Engineer: What surface does the binder cover on this target, a polymerase beta nucleotidyltransferase domain-containing protein from Alphaproteobacteria?
The target sequence is MTVWLRAAMAGATANLQTAFLFGSAIDPKAVARDIDIVLVTKEGAGEKGWHAIRDWRDRLAVDFEERFHMPLSAMVVTPSEWAEIDGVVVREREVLI
The starting binder is SKEREKQVEEAVDILRGFPEVNKPVFLLDLLDAYIEAKQNGNETVYFAGLELPLDVFLEVINKFIEIYKKEKDERVDKMIKIVEKRLERARQ

Co-folded model of the target and the binder:
Amino acid sequence: MTVWLRAAMAGATANLQTAFLFGSAIDPKAVARDIDIVLVTKEGAGEKGWHAIRDWRDRLAVDFEERFHMPLSAMVVTPSEWAEIDGVVVREREVLI
Amino acid sequence: SKEREKQVEEAVDILRGFPEVNKPVFLLDLLDAYIEAKQNGNETVYFAGLELPLDVFLEVINKFIEIYKKEKDERVDKMIKIVEKRLERARQ
């Protein structure tokens, strides 16, 4: 699962600053019903980069659900938006890129 | 109109029954569905088994923002700020 997600990030590295796995998926005592990730765009990616990442994220979610039979919840945020939620909405995390 | 207001209230009531409402990301999920439908030129938004006109769905988003502001949850407040800024830009 995580290995597959890290491999998938190669298709988006031009547009992403970083990406994290978080929520129940990283809790060894929890049974995850869905997988939560956050995708942080590069500063200055522009409208084209923003739309490219969101289109890629939508395809990733389809491919993930087909392979693993569970939903992927992937939010796309800018670096300034990430600064607002880092440590509040997303605490424990595993680096995907 | 009264018909539109009823549609909004019914949709809010239905969606409040889903466990996804308790996740901080829920508002972003609503906004994503709205933006996708608008970008595709669709007249309706399909979300969680509901199909609603664009303007009705936007009012649903605004109602959830009001509901979440009353909860005084810091995580949800951060998500509200993001959603409000994105909605403001989408109107330009």

Analyst: It covers helix, strand and loop, where the target's nonpolar W50, M75, V88 and V89 lie among acidic D34, D36, E81 and E84 and basic R54. Every structure and change in binding here is a computed prediction, unconfirmed by measurement.

Engineer: The mutations are all on the binder. What does E74→V/M79→V/I82→H do in its fourth helix?

Analyst: It is predicted to be very harmful. Originally these residues rest on the target's V88, V89 and E81, respectively. The candidate has no reliable pose, so lost packing is only a possible cause.

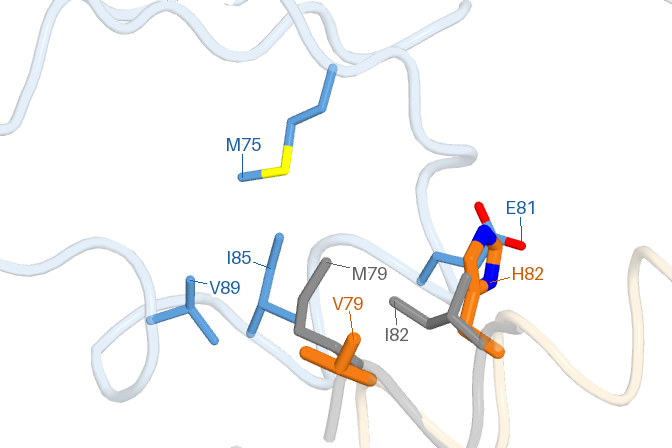
I82→H/M79→V laid onto the earlier pose near target E81 and V89, with old side chains gray, new ones orange and target residues blue. Here and below, any dashes link polar atoms that lie close in one sampled model; the text follows the consensus of the predictions, so the two can differ.

Engineer: What about K23→H/L28→D/R86→K?

Analyst: This is predicted to be harmful. Histidine, shorter and mostly uncharged, loses K23's salt bridges to target D34 and D36. D28 still touches target M75. K86 keeps a hydrogen bond to the target's V76 backbone but loses arginine's W50 packing and E81 salt bridge. The pose shifts, and a new bridge from binder K81 to target E84 apparently cannot compensate.

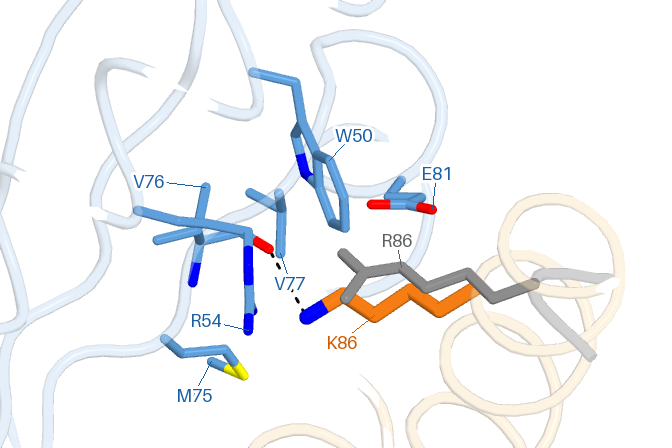
R86→K near target W50, V76 and E81.

Engineer: How does Q39→W/M79→V/I82→N fare?

Analyst: The predicted effect is severely harmful, with no dependable pose. Q39, in helix two, only grazes target H51 to begin with. Shortening M79 and making I82 polar could weaken packing on target V89 and E81, but the bulky tryptophan might also contribute.

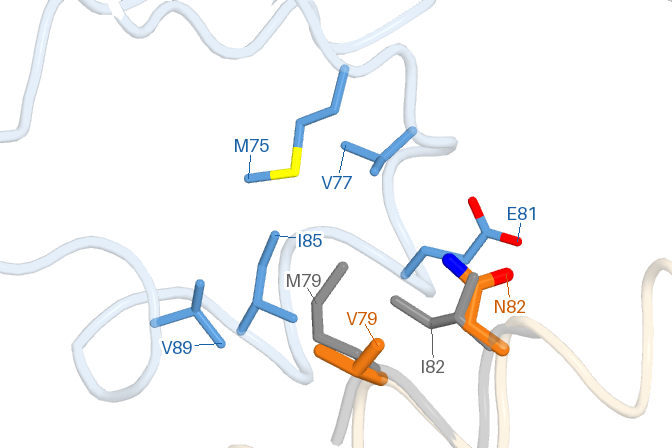
M79→V/I82→N laid onto the earlier pose near target E81 and V89.

Engineer: And E74→Q/R75→F/I82→P?

Analyst: That is also predicted to be very harmful. The original residues cover target V88, V89 and E81, whereas the candidate finds no convincing placement. Proline lacks the backbone hydrogen that helical bonding needs, so it may distort helix four.

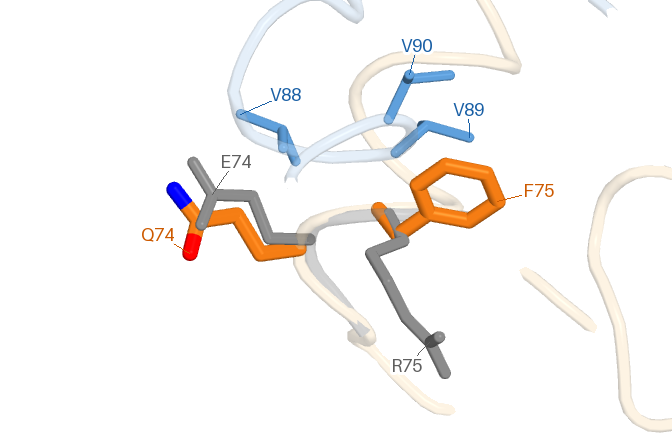
R75→F/E74→Q laid onto the earlier pose near target V88 and V89.

Engineer: What happens with P24→G/R75→H/R86→E?

Analyst: They are predicted to be highly harmful, leaving the pose uncertain. P24 only brushes target V89, while R75 lies on V88 and V89. Reversing the charge at binder position 86 could turn attraction to target E81 into repulsion.

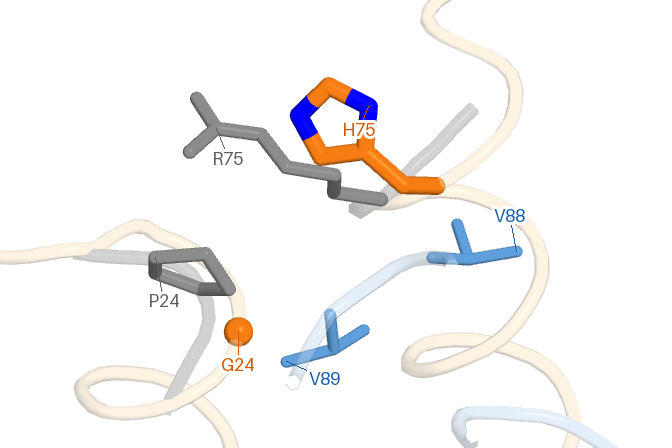
R75→H/P24→G laid onto the earlier pose near target V88 and V89.

Engineer: Does K23→R/Q39→L/R75→E change things?

Analyst: It is predicted to be harmful. In the binder's loop, R23 keeps both salt bridges and adds a hydrogen bond to target S73, while L39 settles against target H51. However, E75 loses target V88, keeping only V89. That loss or the charge reversal may outweigh the gains.

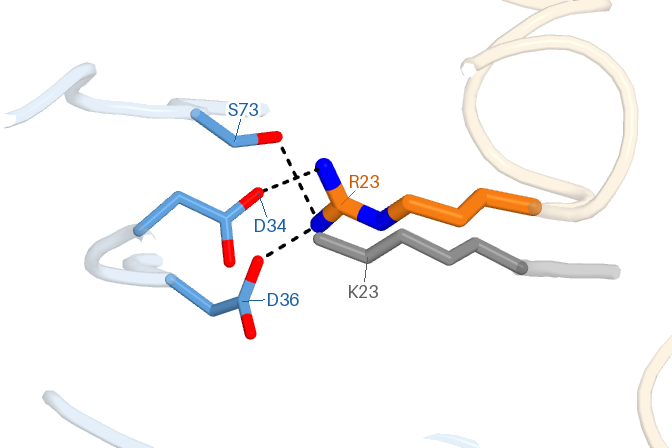
K23→R near target D34, D36 and S73.

Engineer: What comes of R75→S/K78→V/K85→R in helix four?

Analyst: The combination is predicted to be helpful and becomes the best design so far. Small S75 still touches target V88 and V89. V78 gives up lysine's V88 contact and E84 salt bridge, but nestles against target E84, I85 and V89. R85 now bridges to E84, where K85 had no lasting contact. Plausibly, valine suits the nonpolar patch while arginine takes over the charge pairing.

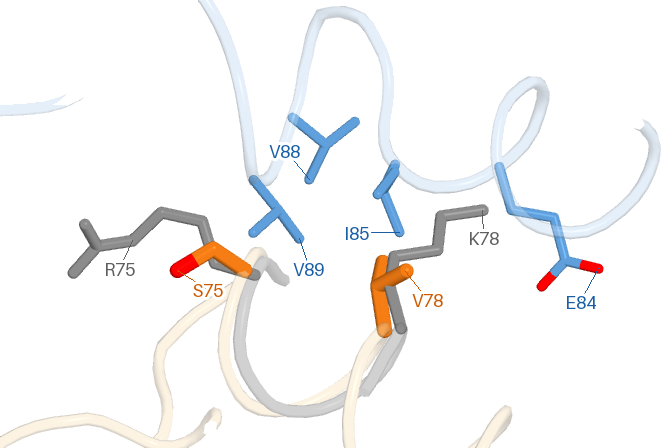
K78→V/R75→S near target E84, I85, V88 and V89.

Engineer: On that background, what about K2→L/V21→A/L31→A?

Analyst: These are predicted to be helpful and are carried forward. The contacts don't explain why: none of the positions, in helix one, a loop and helix two, steadily touches the target before or after, and binder D32 even loses its bridge to target R57.

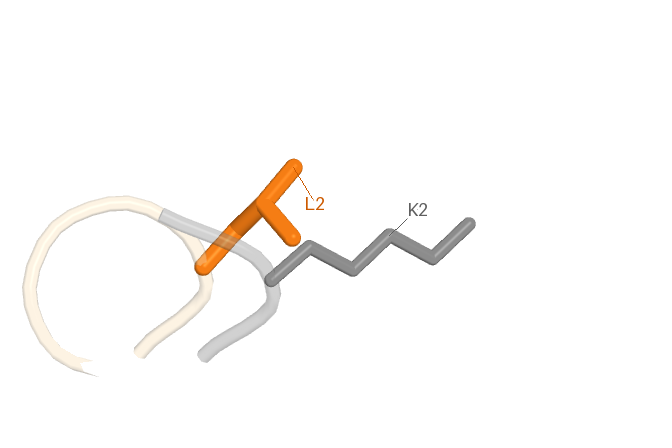
K2→L, with no target residue close enough to draw.

Engineer: How does helix two take L28→K/D29→S/D32→E?

Analyst: The change is predicted to be very harmful. K28 reaches target M75 and the V76 backbone, which leucine only skims in the best design so far. But S29 drops its bridge to target R57, and E32 pairs with R57 instead of packing and pairing with R54. Binder Q39 also loses its hydrogen bond to target H51. The aspartates may fit these arginines better.

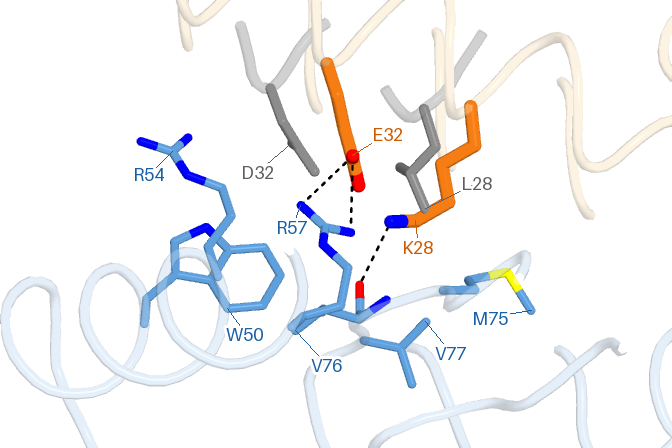
D32→E/L28→K near target R54, R57, M75 and V76.

Engineer: And Q39→N/N40→A/R89→A?

Analyst: This is predicted to be harmless, with no real gain, and is not kept. Shorter N39 loses the hydrogen bond to target H51 and just grazes E47, suggesting that bond is dispensable. Binder positions 40 and 89 have no steady contact either way.

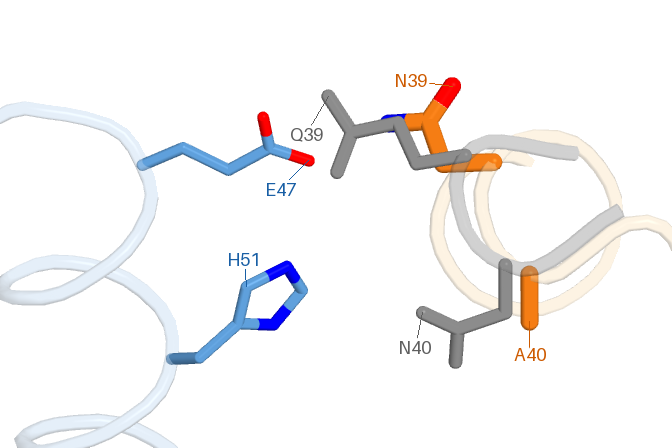
Q39→N/N40→A near target E47 and H51.

Engineer: What does K23→S/E36→D/Q39→R do?

Analyst: The predicted result is neutral, so the best design so far stands. S23 loses the bridges to target D34 and D36. Binder position 36 moves from target H51, near the like-charged D55, to a salt bridge with R54. R39 bonds to target H51 and adds a bridge to E47. Gains and losses may cancel.

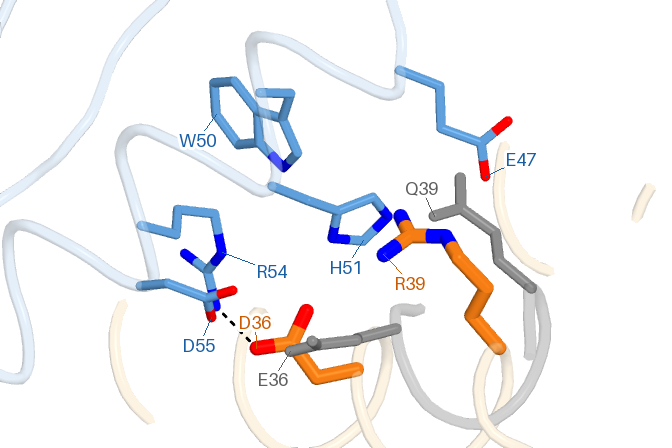
Q39→R/E36→D near target E47, H51, R54 and D55.

Engineer: What about K23→N/E36→H/S75→G?

Analyst: That candidate is predicted to be harmful. N23 also loses the aspartate pair, this time with no new bridge in return, since H36 simply stays against target H51. Glycine, lacking a side chain, has little contact with target V88 and V89 and may loosen the helix.

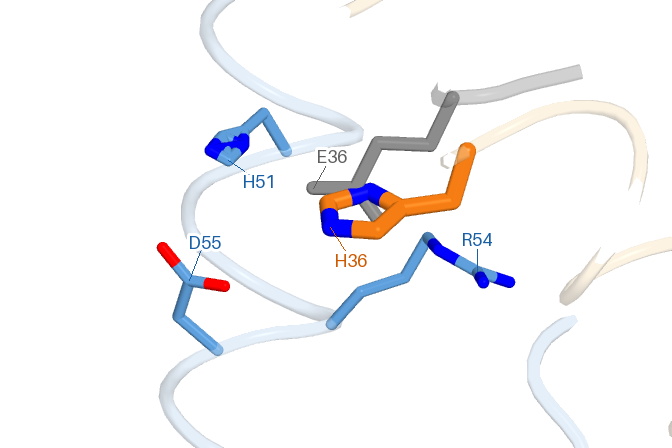
E36→H near target H51, R54 and D55.

Engineer: How do E74→Q/I82→V/R86→K perform?

Analyst: Though chemically conservative, they are predicted to be very harmful. Q74 still meets target V88, and V82 touches E84 as well as E81. K86 keeps the E81 salt bridge but loses target W50 and the V76 backbone bond. This suggests that arginine's flat, hydrogen-bonding tip matters beyond its charge.

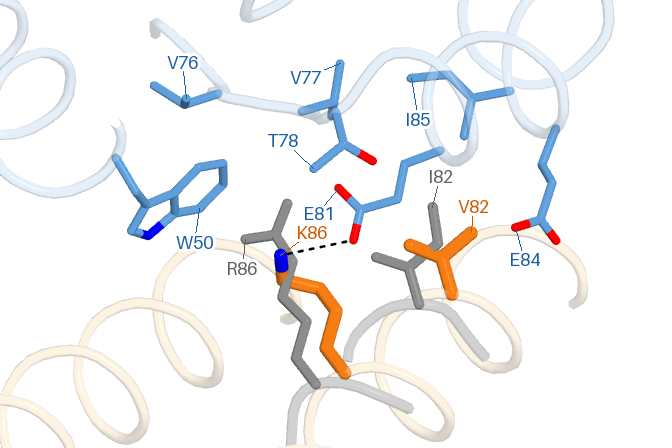
R86→K/I82→V near target W50, V76, E81 and E84.

Engineer: And N22→S/E36→D/E51→R?

Analyst: This set is predicted to be helpful and joins the best design so far. Binder D36 again trades the target's H51 and nearby D55 for a bridge to R54, now with binder K23 retained. That is a plausible source of the gain, although the loop mutation at 22 and strand mutation at 51 could contribute without steady target contact.

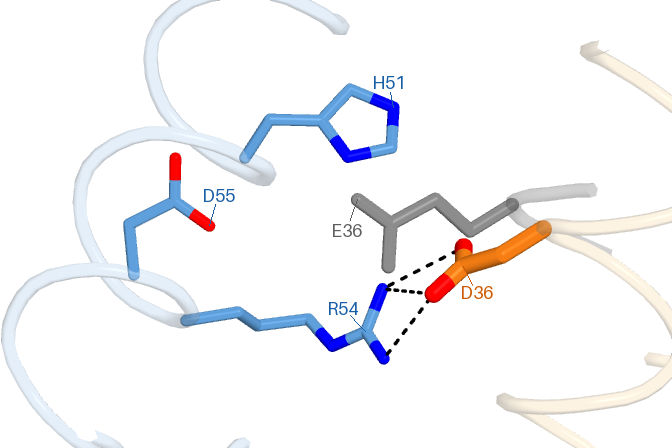
E36→D near target H51, R54 and D55.

Engineer: What is the effect of I14→M/N40→A/L58→Y?

Analyst: It is predicted to be harmless but no better, and is left behind. These positions, in the first three helices, make no lasting target contact before or after.

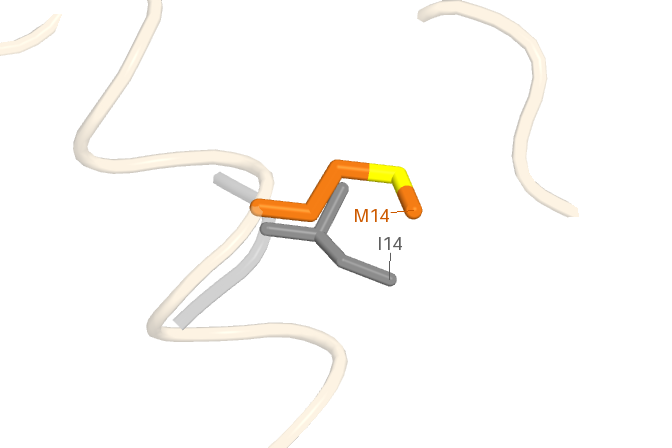
I14→M, with no target residue close enough to draw.

Engineer: What happens with D36→Q/V78→L/I82→L?

Analyst: They are predicted to be harmful. Q36 replaces the salt bridge with hydrogen bonds to target H51, R54 and D55. L82 stays on target E81, while larger L78 adds V88 as binder S75 loses it. The extra contacts may not make up for the lost charge pair and rearranged packing.

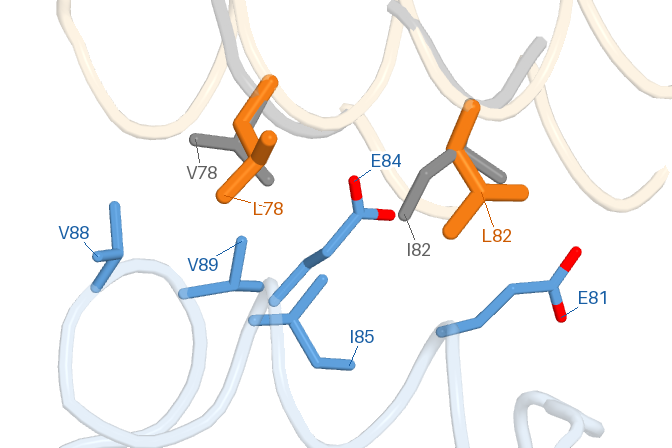
V78→L/I82→L near target E81, E84, I85, V88 and V89.

Engineer: How does K23→Q/D36→I/R86→Q fare?

Analyst: It is predicted to be severely harmful. Removing these charges erases the bridges to target D34, D36, R54 and E81, a likely cause, although Q86 keeps W50 and the V76 backbone bond. The pose shifts, with binder I36 on target D58 and binder V25 off M75.

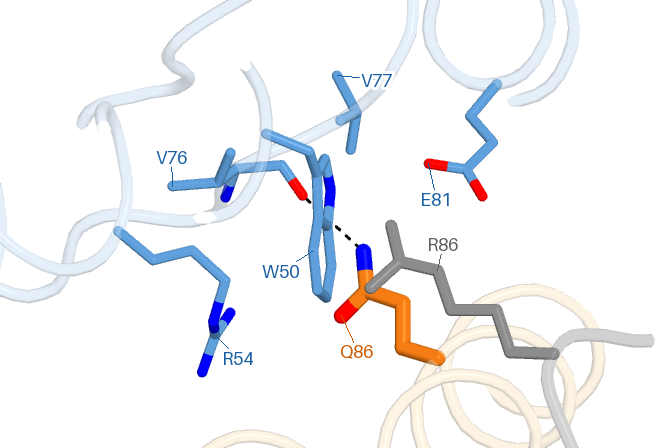
R86→Q near target W50, V76 and E81.

Engineer: What about K23→Y/V25→E/V78→L?

Analyst: The prediction is very harmful here too. Y23 loses the target's aspartate pair. E25, in helix two, puts a charge where valine packed on nonpolar target M75, and hardly touches it. L78 exchanges target V89 for V88, while binder S75 swaps its V88 packing for a backbone hydrogen bond. Several losses probably add up.

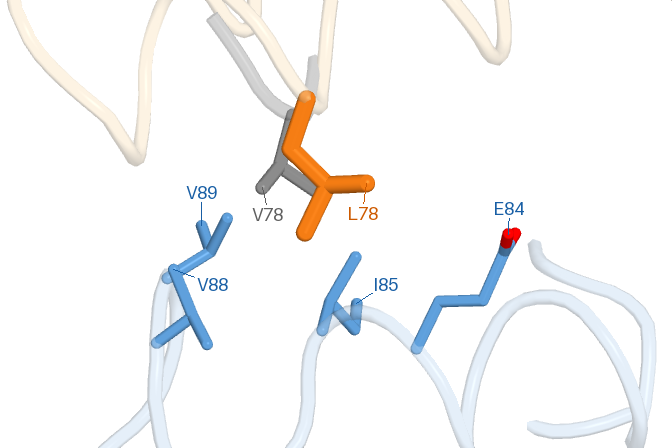
V78→L near target E84, I85, V88 and V89.

Engineer: Which design is best overall?

Analyst: The one combining R75→S/K78→V/K85→R, K2→L/V21→A/L31→A and N22→S/E36→D/E51→R. It has a confidently modelled interface and is predicted to bind far better than the start.
Its sequence is SLEREKQVEEAVDILRGFPEASKPVFLLDLADAYIDAKQNGNETVYFAGLRLPLDVFLEVINKFIEIYKKEKDESVDVMIKIVERRLERARQ

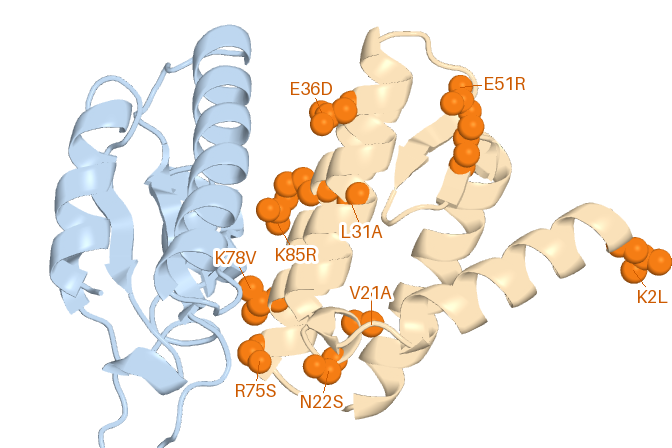
The whole final complex, with the target pale blue, the binder pale orange and side chains that differ from the start as orange spheres.

Engineer: So what does this target want from a binder?

Analyst: The predictions favor matched charges around compact packing, though mutations come in groups, so individual roles are inferred. For charge, they favor binder K23 at target D34 and D36, binder aspartates at 32 and 36 beside target R54, and binder R85 at target E84. Arginine suits binder position 86, combining target W50 packing, the V76 backbone bond and the E81 bridge.

For packing, they favor binder V25 on target M75, binder I82 on target E81, and binder E74, S75, V78 and M79 across the target's I85, V88 and V89. They argue against replacing binder R86 or I82, shortening M79, putting charge at 25 or leucine at 78, and giving up K23's salt bridges without gaining others.